A nanobody against Spartobacteria SecD

An arginine stands out at this site, a positive charge on a strand among tyrosines and phenylalanines. The target is the preprotein translocase subunit SecD from unclassified Spartobacteria, possibly a single domain of it, and the binder is a nanobody. Structures and binding effects here are all computed predictions, not measurements.

Target sequence: MTRFVFLICTGLMLFQSHLLAGSKKAPEVTIRLHAQGDKAVGESFVTEVELTNPKQKIFIQKVPVLSERDIKSFYAFPGNDGMIGAYFRLDDHGMNKLYQFTQEEKGRIAVVLINGRIASAIMVQPGNNDGIFFVPGGFLPEEIARLQKKFPVIGKESEFGKKSPAPKKETAQ

Starting nanobody: QVQLVESGGGLVQAGGSLRLSCAASGFTSRYYIMYWYRQAPGKEREWVAAIPMDSGYTEYADSVKGRFTISRDNAKNTVYLQMNSLKPEDTAVYYCYVFVGRDYWGQGTQVTVSA

Folding the sequences together gives this model.
């Protein structure tokens, strides 16, 4: 007599709920722009990454050009490949860093890391000092949800941090 | 110098239509979002619609979904708001807005919808 016992564990939901309990900090989403680097400058200043389209290995500088600390607000949109892209409004310091980078490093590759994951690789083009950092794709829905808790939407900054309004009840008494 | 100029406002009866235009000039940015906002008398300015410059994605406030359509003509650097099935509560000054280095607002165009 043999009994088959199938245990299906869906502990992923329980794991997430435990992480939210008793913490004041929201989980972070890191967003980092890294310039292409050269191993010849010094092996300790670069790390190797593999790009997927086209598939190739490059070195990137360990110190990012920009990070999430430079962001004031953002606007998310559905990307062409089913991933989510975003526009990031930078503060003045971030705007100056990005502009300077785009002038100095045009024609080279830059890589966007989201939570350490390669999200985008772009050819650097001369910028217009307009304070927008564009990421064409690579965000997961849960990452966007986290950003929405931390950052306002571009053009809607005055609405940030307000309680969710009551459902639209324009006919309510 | 960045300039946003709205036009196409006017007086229309409920159920009617208007098409607003926002002509933008004075910048060469590739990546920006154009917005329509409106402000009724005695109310806060509210968002109406948005269109990112480099995608076909459009967004609308719930109060205008299905009635208003935002579109663009990149050759003219112009954004449009087609407003159909207009209601008296659509009465407002309509503004266009963009962020390119700083926030820019047009001077607005009045839309009045009579009952």

Numbering runs sequentially along each chain and follows no antibody scheme. The target's arginine is R89, and its aromatic residues are Y75, F77, Y87 and F134. The nanobody's CDR1 and CDR2 cover these rings, CDR3 reaches R89 and target D130, and binder Y35, Y37 and W47 meet the target's I154 to K156 loop. Each candidate is built from and compared with the working design, the best so far, beginning with the starting nanobody.

The binding prediction for S29D/Y35T/P52I is a large loss, and the model finds no reliable pose. In CDR1, S29 hydrogen-bonds to target D130, while Y35 rests on target Y75 and bonds to the target's I154 backbone. P52, in CDR2, lies against target Y75 and Y87. An aspartate could repel D130 and a threonine may fall short of the loop, but the substitutions cannot be judged separately.

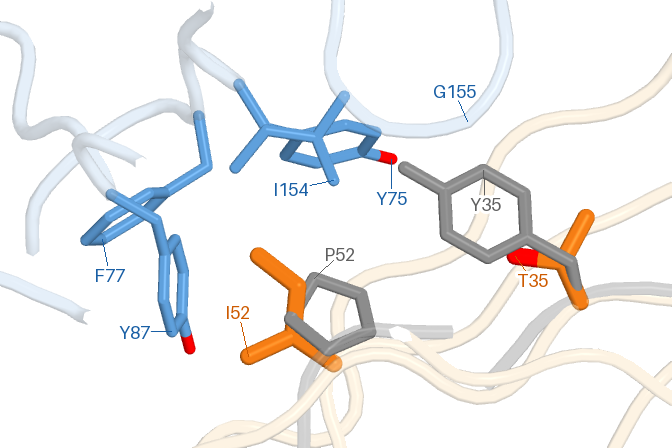
P52I and Y35T overlaid on the earlier pose near target Y75, Y87 and I154, with old side chains gray, new ones orange and target residues blue. Throughout, dashed lines are the polar contacts of just the one model drawn; the text follows the consensus of the predictions, so the two can differ.

Introducing S55T/F99T/V100T raises predicted affinity, and this candidate becomes the working design. In CDR2, S55 has no steady partner, whereas T55 touches target F77 and hydrogen-bonds to target Y87. In CDR3, F99 packs against target R89, G131 and I132; T99 instead hydrogen-bonds to R89 and touches target I154. V100 only grazes target D130, while T100 makes a backbone hydrogen bond to R89. Small polar residues plausibly suit the arginine, but the pose also shifts, bringing binder Y31 onto target I132, and no single substitution can take the credit.

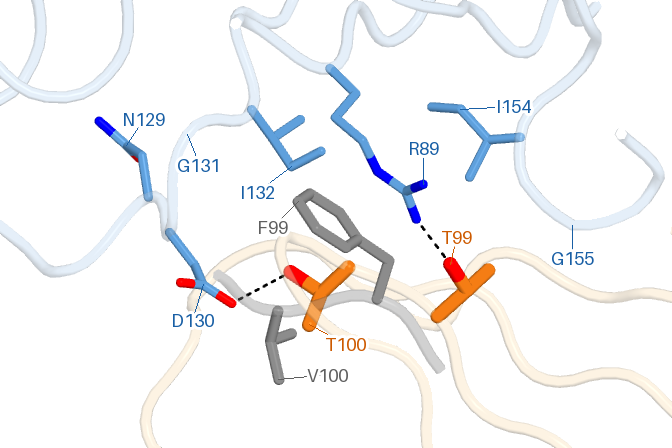
F99T and V100T beside target R89, D130, I132 and I154.

Relative to the working design, Y31K greatly weakens the modelled association. The CDR1 tyrosine lies across target Y87, I132 and F134, and lysine keeps only F134. A flexible, charged chain is probably a poor cover for this hydrophobic patch.

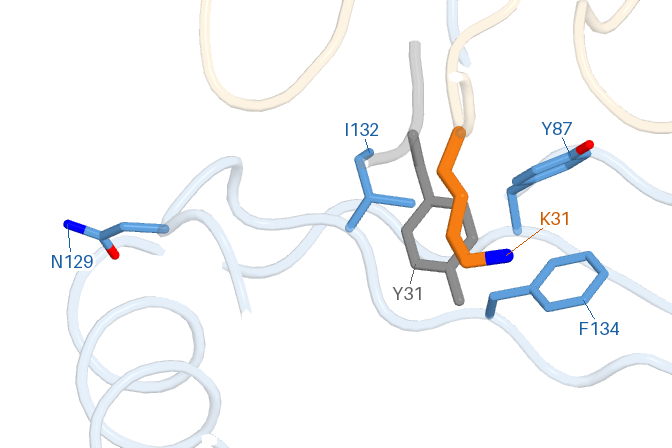
Y31K with target Y87, I132 and F134.

What Y97M does to predicted binding is essentially nothing, so Y97 stays. Tyrosine and methionine at this CDR3 position both rest on target G155, which suggests that the contact does not need a ring.

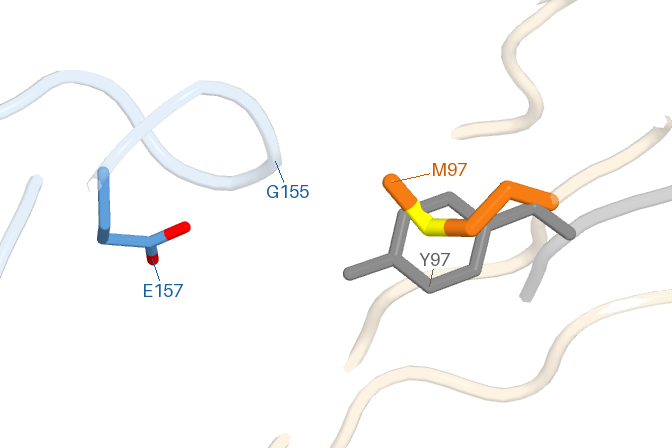
Y97M next to target G155 and E157.

For I33H, computed binding is far weaker than that of the working design, with no dependable pose. I33 in CDR1 sits against target Y75 and I154, where a polar imidazole may fit less well than a branched hydrocarbon.

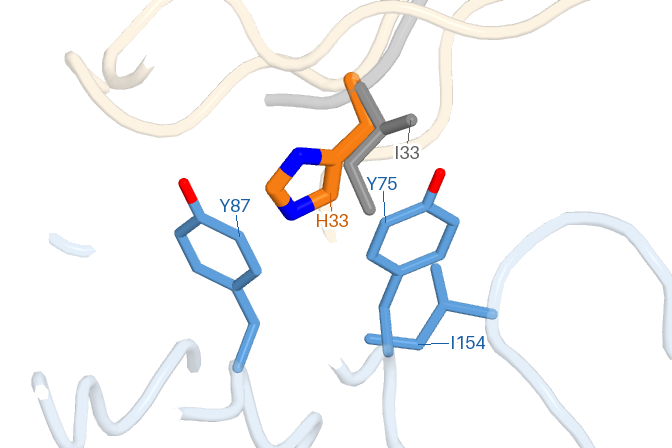
I33H placed on the earlier pose, with target Y75, Y87 and I154.

The prediction for T55G/Y57F/T100V is a large loss, and the pose is uncertain. Glycine removes the side chain that meets target F77 and Y87. Phenylalanine takes the hydroxyl off a CDR2 ring lying on target F77 and P78, and valine replaces the threonine with a backbone bond to target R89. Which change matters most is unresolved.

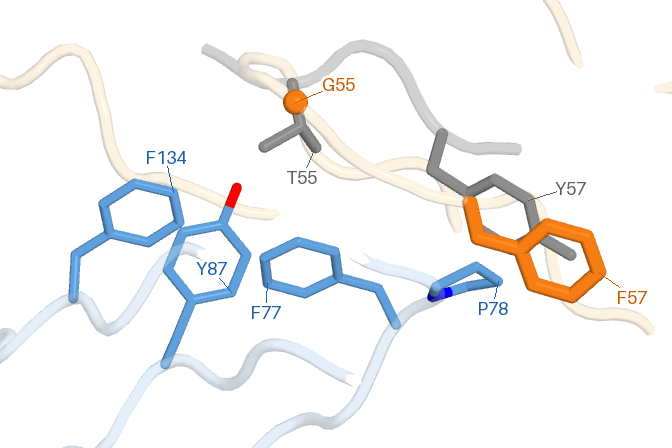
Y57F and T55G near target F77, P78 and Y87.

Introducing Y57I sharply lowers predicted affinity. Isoleucine still touches target P78 but loses target F77, so the reach and flat face of a ring appear to matter here.

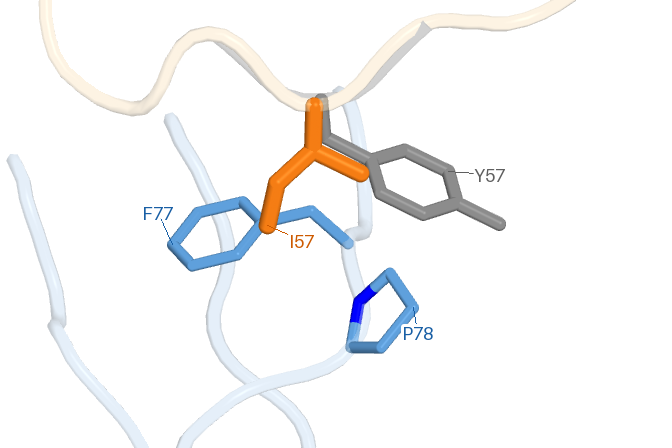
Y57I against target F77 and P78.

Compared with the working design, G101P weakens the modelled association. G101 in CDR3 pairs backbone to backbone with target D130. Proline, which has no amide hydrogen and stiffens the loop, gives this up for a backbone bond to target R89, while binder T100 loses its own bond to R89. Glycine's freedom probably lets the loop reach both partners.

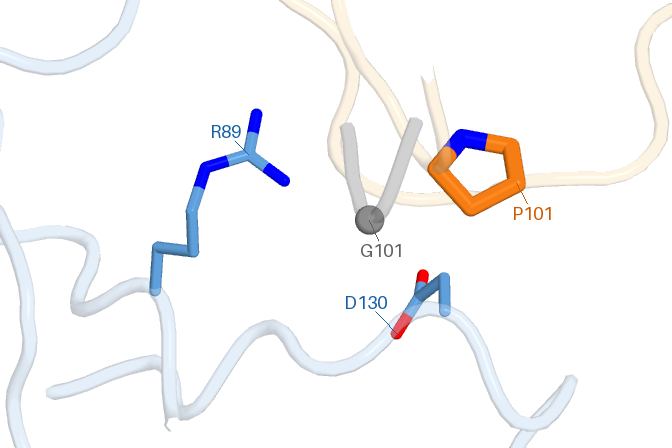
G101P with target R89 and D130.

What I33Y/P52E/T99D does to predicted binding is reduce it greatly, leaving no trustworthy pose. Tyrosine adds bulk against target Y75 and I154, and glutamate puts a charge where proline meets target Y75 and Y87. Aspartate might pair with target R89 as T99 does, but any benefit is hidden in the combination.

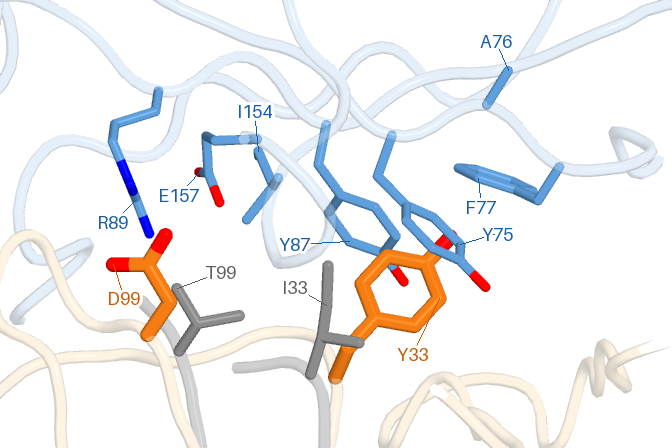
I33Y and T99D overlaid on the earlier pose, near target Y75, R89 and I154.

For Y31F, computed binding is much weaker than that of the working design. The ring keeps target Y87 and F134 but loses target I132, and binder T100 loses its backbone bond to target R89. Lysine also loses I132, so tyrosine's full shape may be needed, though the contacts hardly explain so large a penalty for a missing hydroxyl.

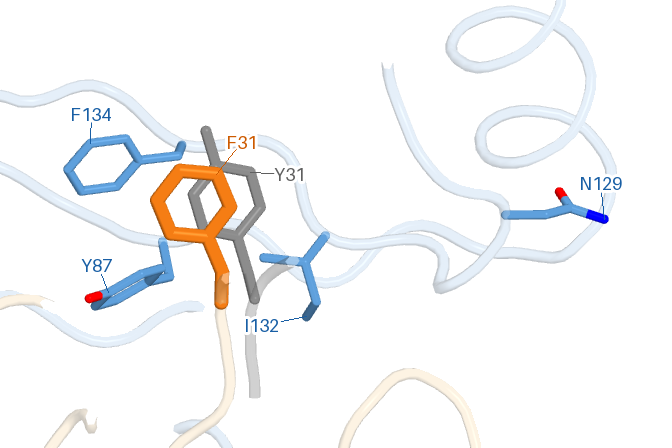
Y31F with target Y87, I132 and F134.

The binding prediction for Y35G is a large loss. Y35 hydrogen-bonds to the target's I154 backbone and lies along G155 and K156, whereas glycine makes no lasting contact. Binder E59 also loses its bond to target Y75. The long tyrosine seems to anchor this side of the interface.

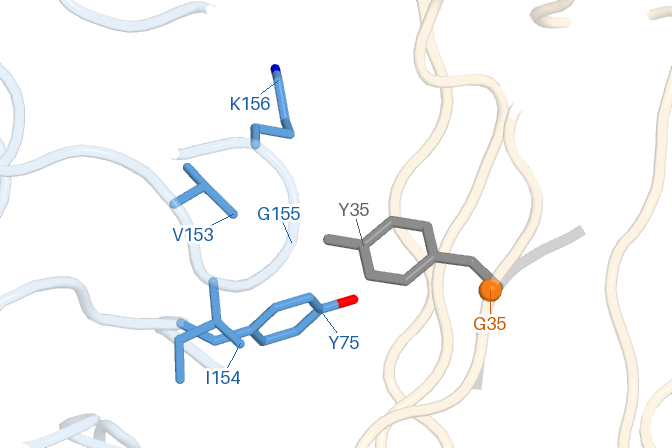
Y35G beside target Y75 and the V153 to K156 loop.

Introducing P52V leaves predicted affinity about the same, and proline is kept. Valine preserves the packing on target Y75 and Y87 and adds target F77, while binder D54 loses its hold on Y87. Either compact nonpolar residue appears to serve.

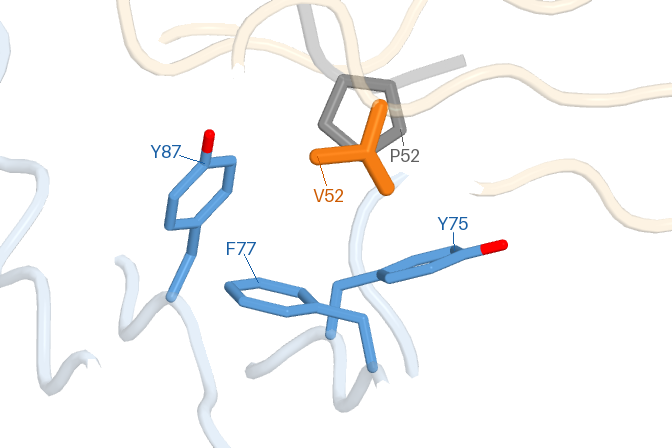
P52V among target Y75, F77 and Y87.

Relative to the working design, M53S strengthens the modelled association and is carried forward. M53 in CDR2 has no steady target contact, and serine only brushes target Y87. The gain looks indirect: binder I33 and T55 now pack against Y87 and binder A50 against target Y75, although binder D54 gives up contacts with Y87. A small residue may let the loop settle onto the rings.

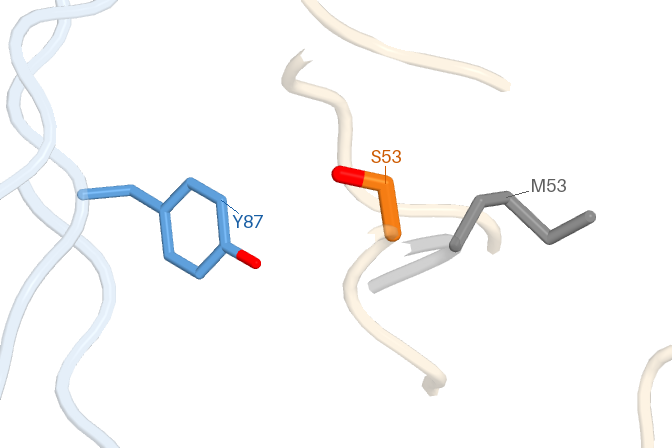
M53S near target Y87.

What S53Y does to predicted binding is reduce it. The tyrosine makes a backbone hydrogen bond to target Y87, but binder A50 leaves target Y75 and binder T100 loses its bond to the target's D130 backbone. As with methionine, bulk here may disturb the fit of other residues.

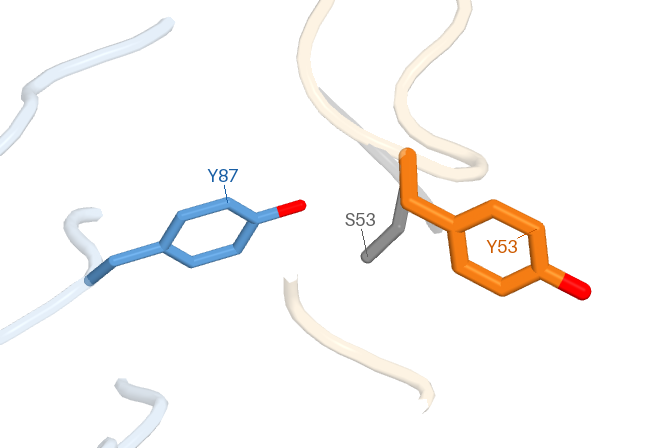
S53Y near target Y87.

For I33N, computed binding is far weaker than that of the working design, and no pose is convincing. I33 now packs against target Y75, Y87 and I154. Asparagine is similar in size but polar, which, together with the histidine result, points to a need for hydrophobic packing.

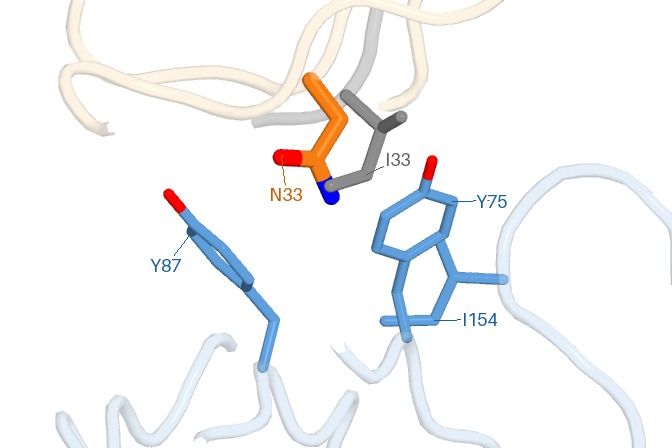
I33N placed on the earlier pose, with target Y75, Y87 and I154.

The best design overall carries M53S/S55T/F99T/V100T. It is predicted to bind far better than the starting nanobody, and its interface is modelled with confidence.

Final nanobody: QVQLVESGGGLVQAGGSLRLSCAASGFTSRYYIMYWYRQAPGKEREWVAAIPSDTGYTEYADSVKGRFTISRDNAKNTVYLQMNSLKPEDTAVYYCYVTTGRDYWGQGTQVTVSA

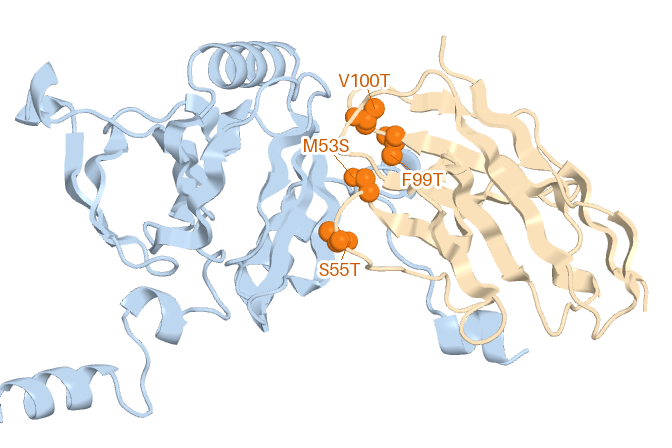
The final complex, with the target pale blue, the binder pale orange and side chains that differ from the start as orange spheres.

The predictions favor close packing over the target's aromatic strands. That means tyrosine at binder position 31 across target Y87, I132 and F134, isoleucine at 33 against target Y75, Y87 and I154, and tyrosine at 57 on target F77 and P78. They also favor tyrosine at 35, long enough to bond to the backbone of the target's I154 loop. Binder position 52 accepts proline or valine, 97 accepts tyrosine or methionine, and 53 does best with a small serine.

Around target R89 and D130, the models favor a polar, flexible CDR3, with T99 and T100 bonding to R89 and G101 pairing with the D130 backbone. These threonines and binder T55 are supported only as a set, and the salt bridge from binder D103 to R89 is present at start and finish but untested. The predictions argue against polar residues at 33, bulk at 53, proline at 101 and the tested replacements of the tyrosines at 31, 35 and 57, including even phenylalanine at 31.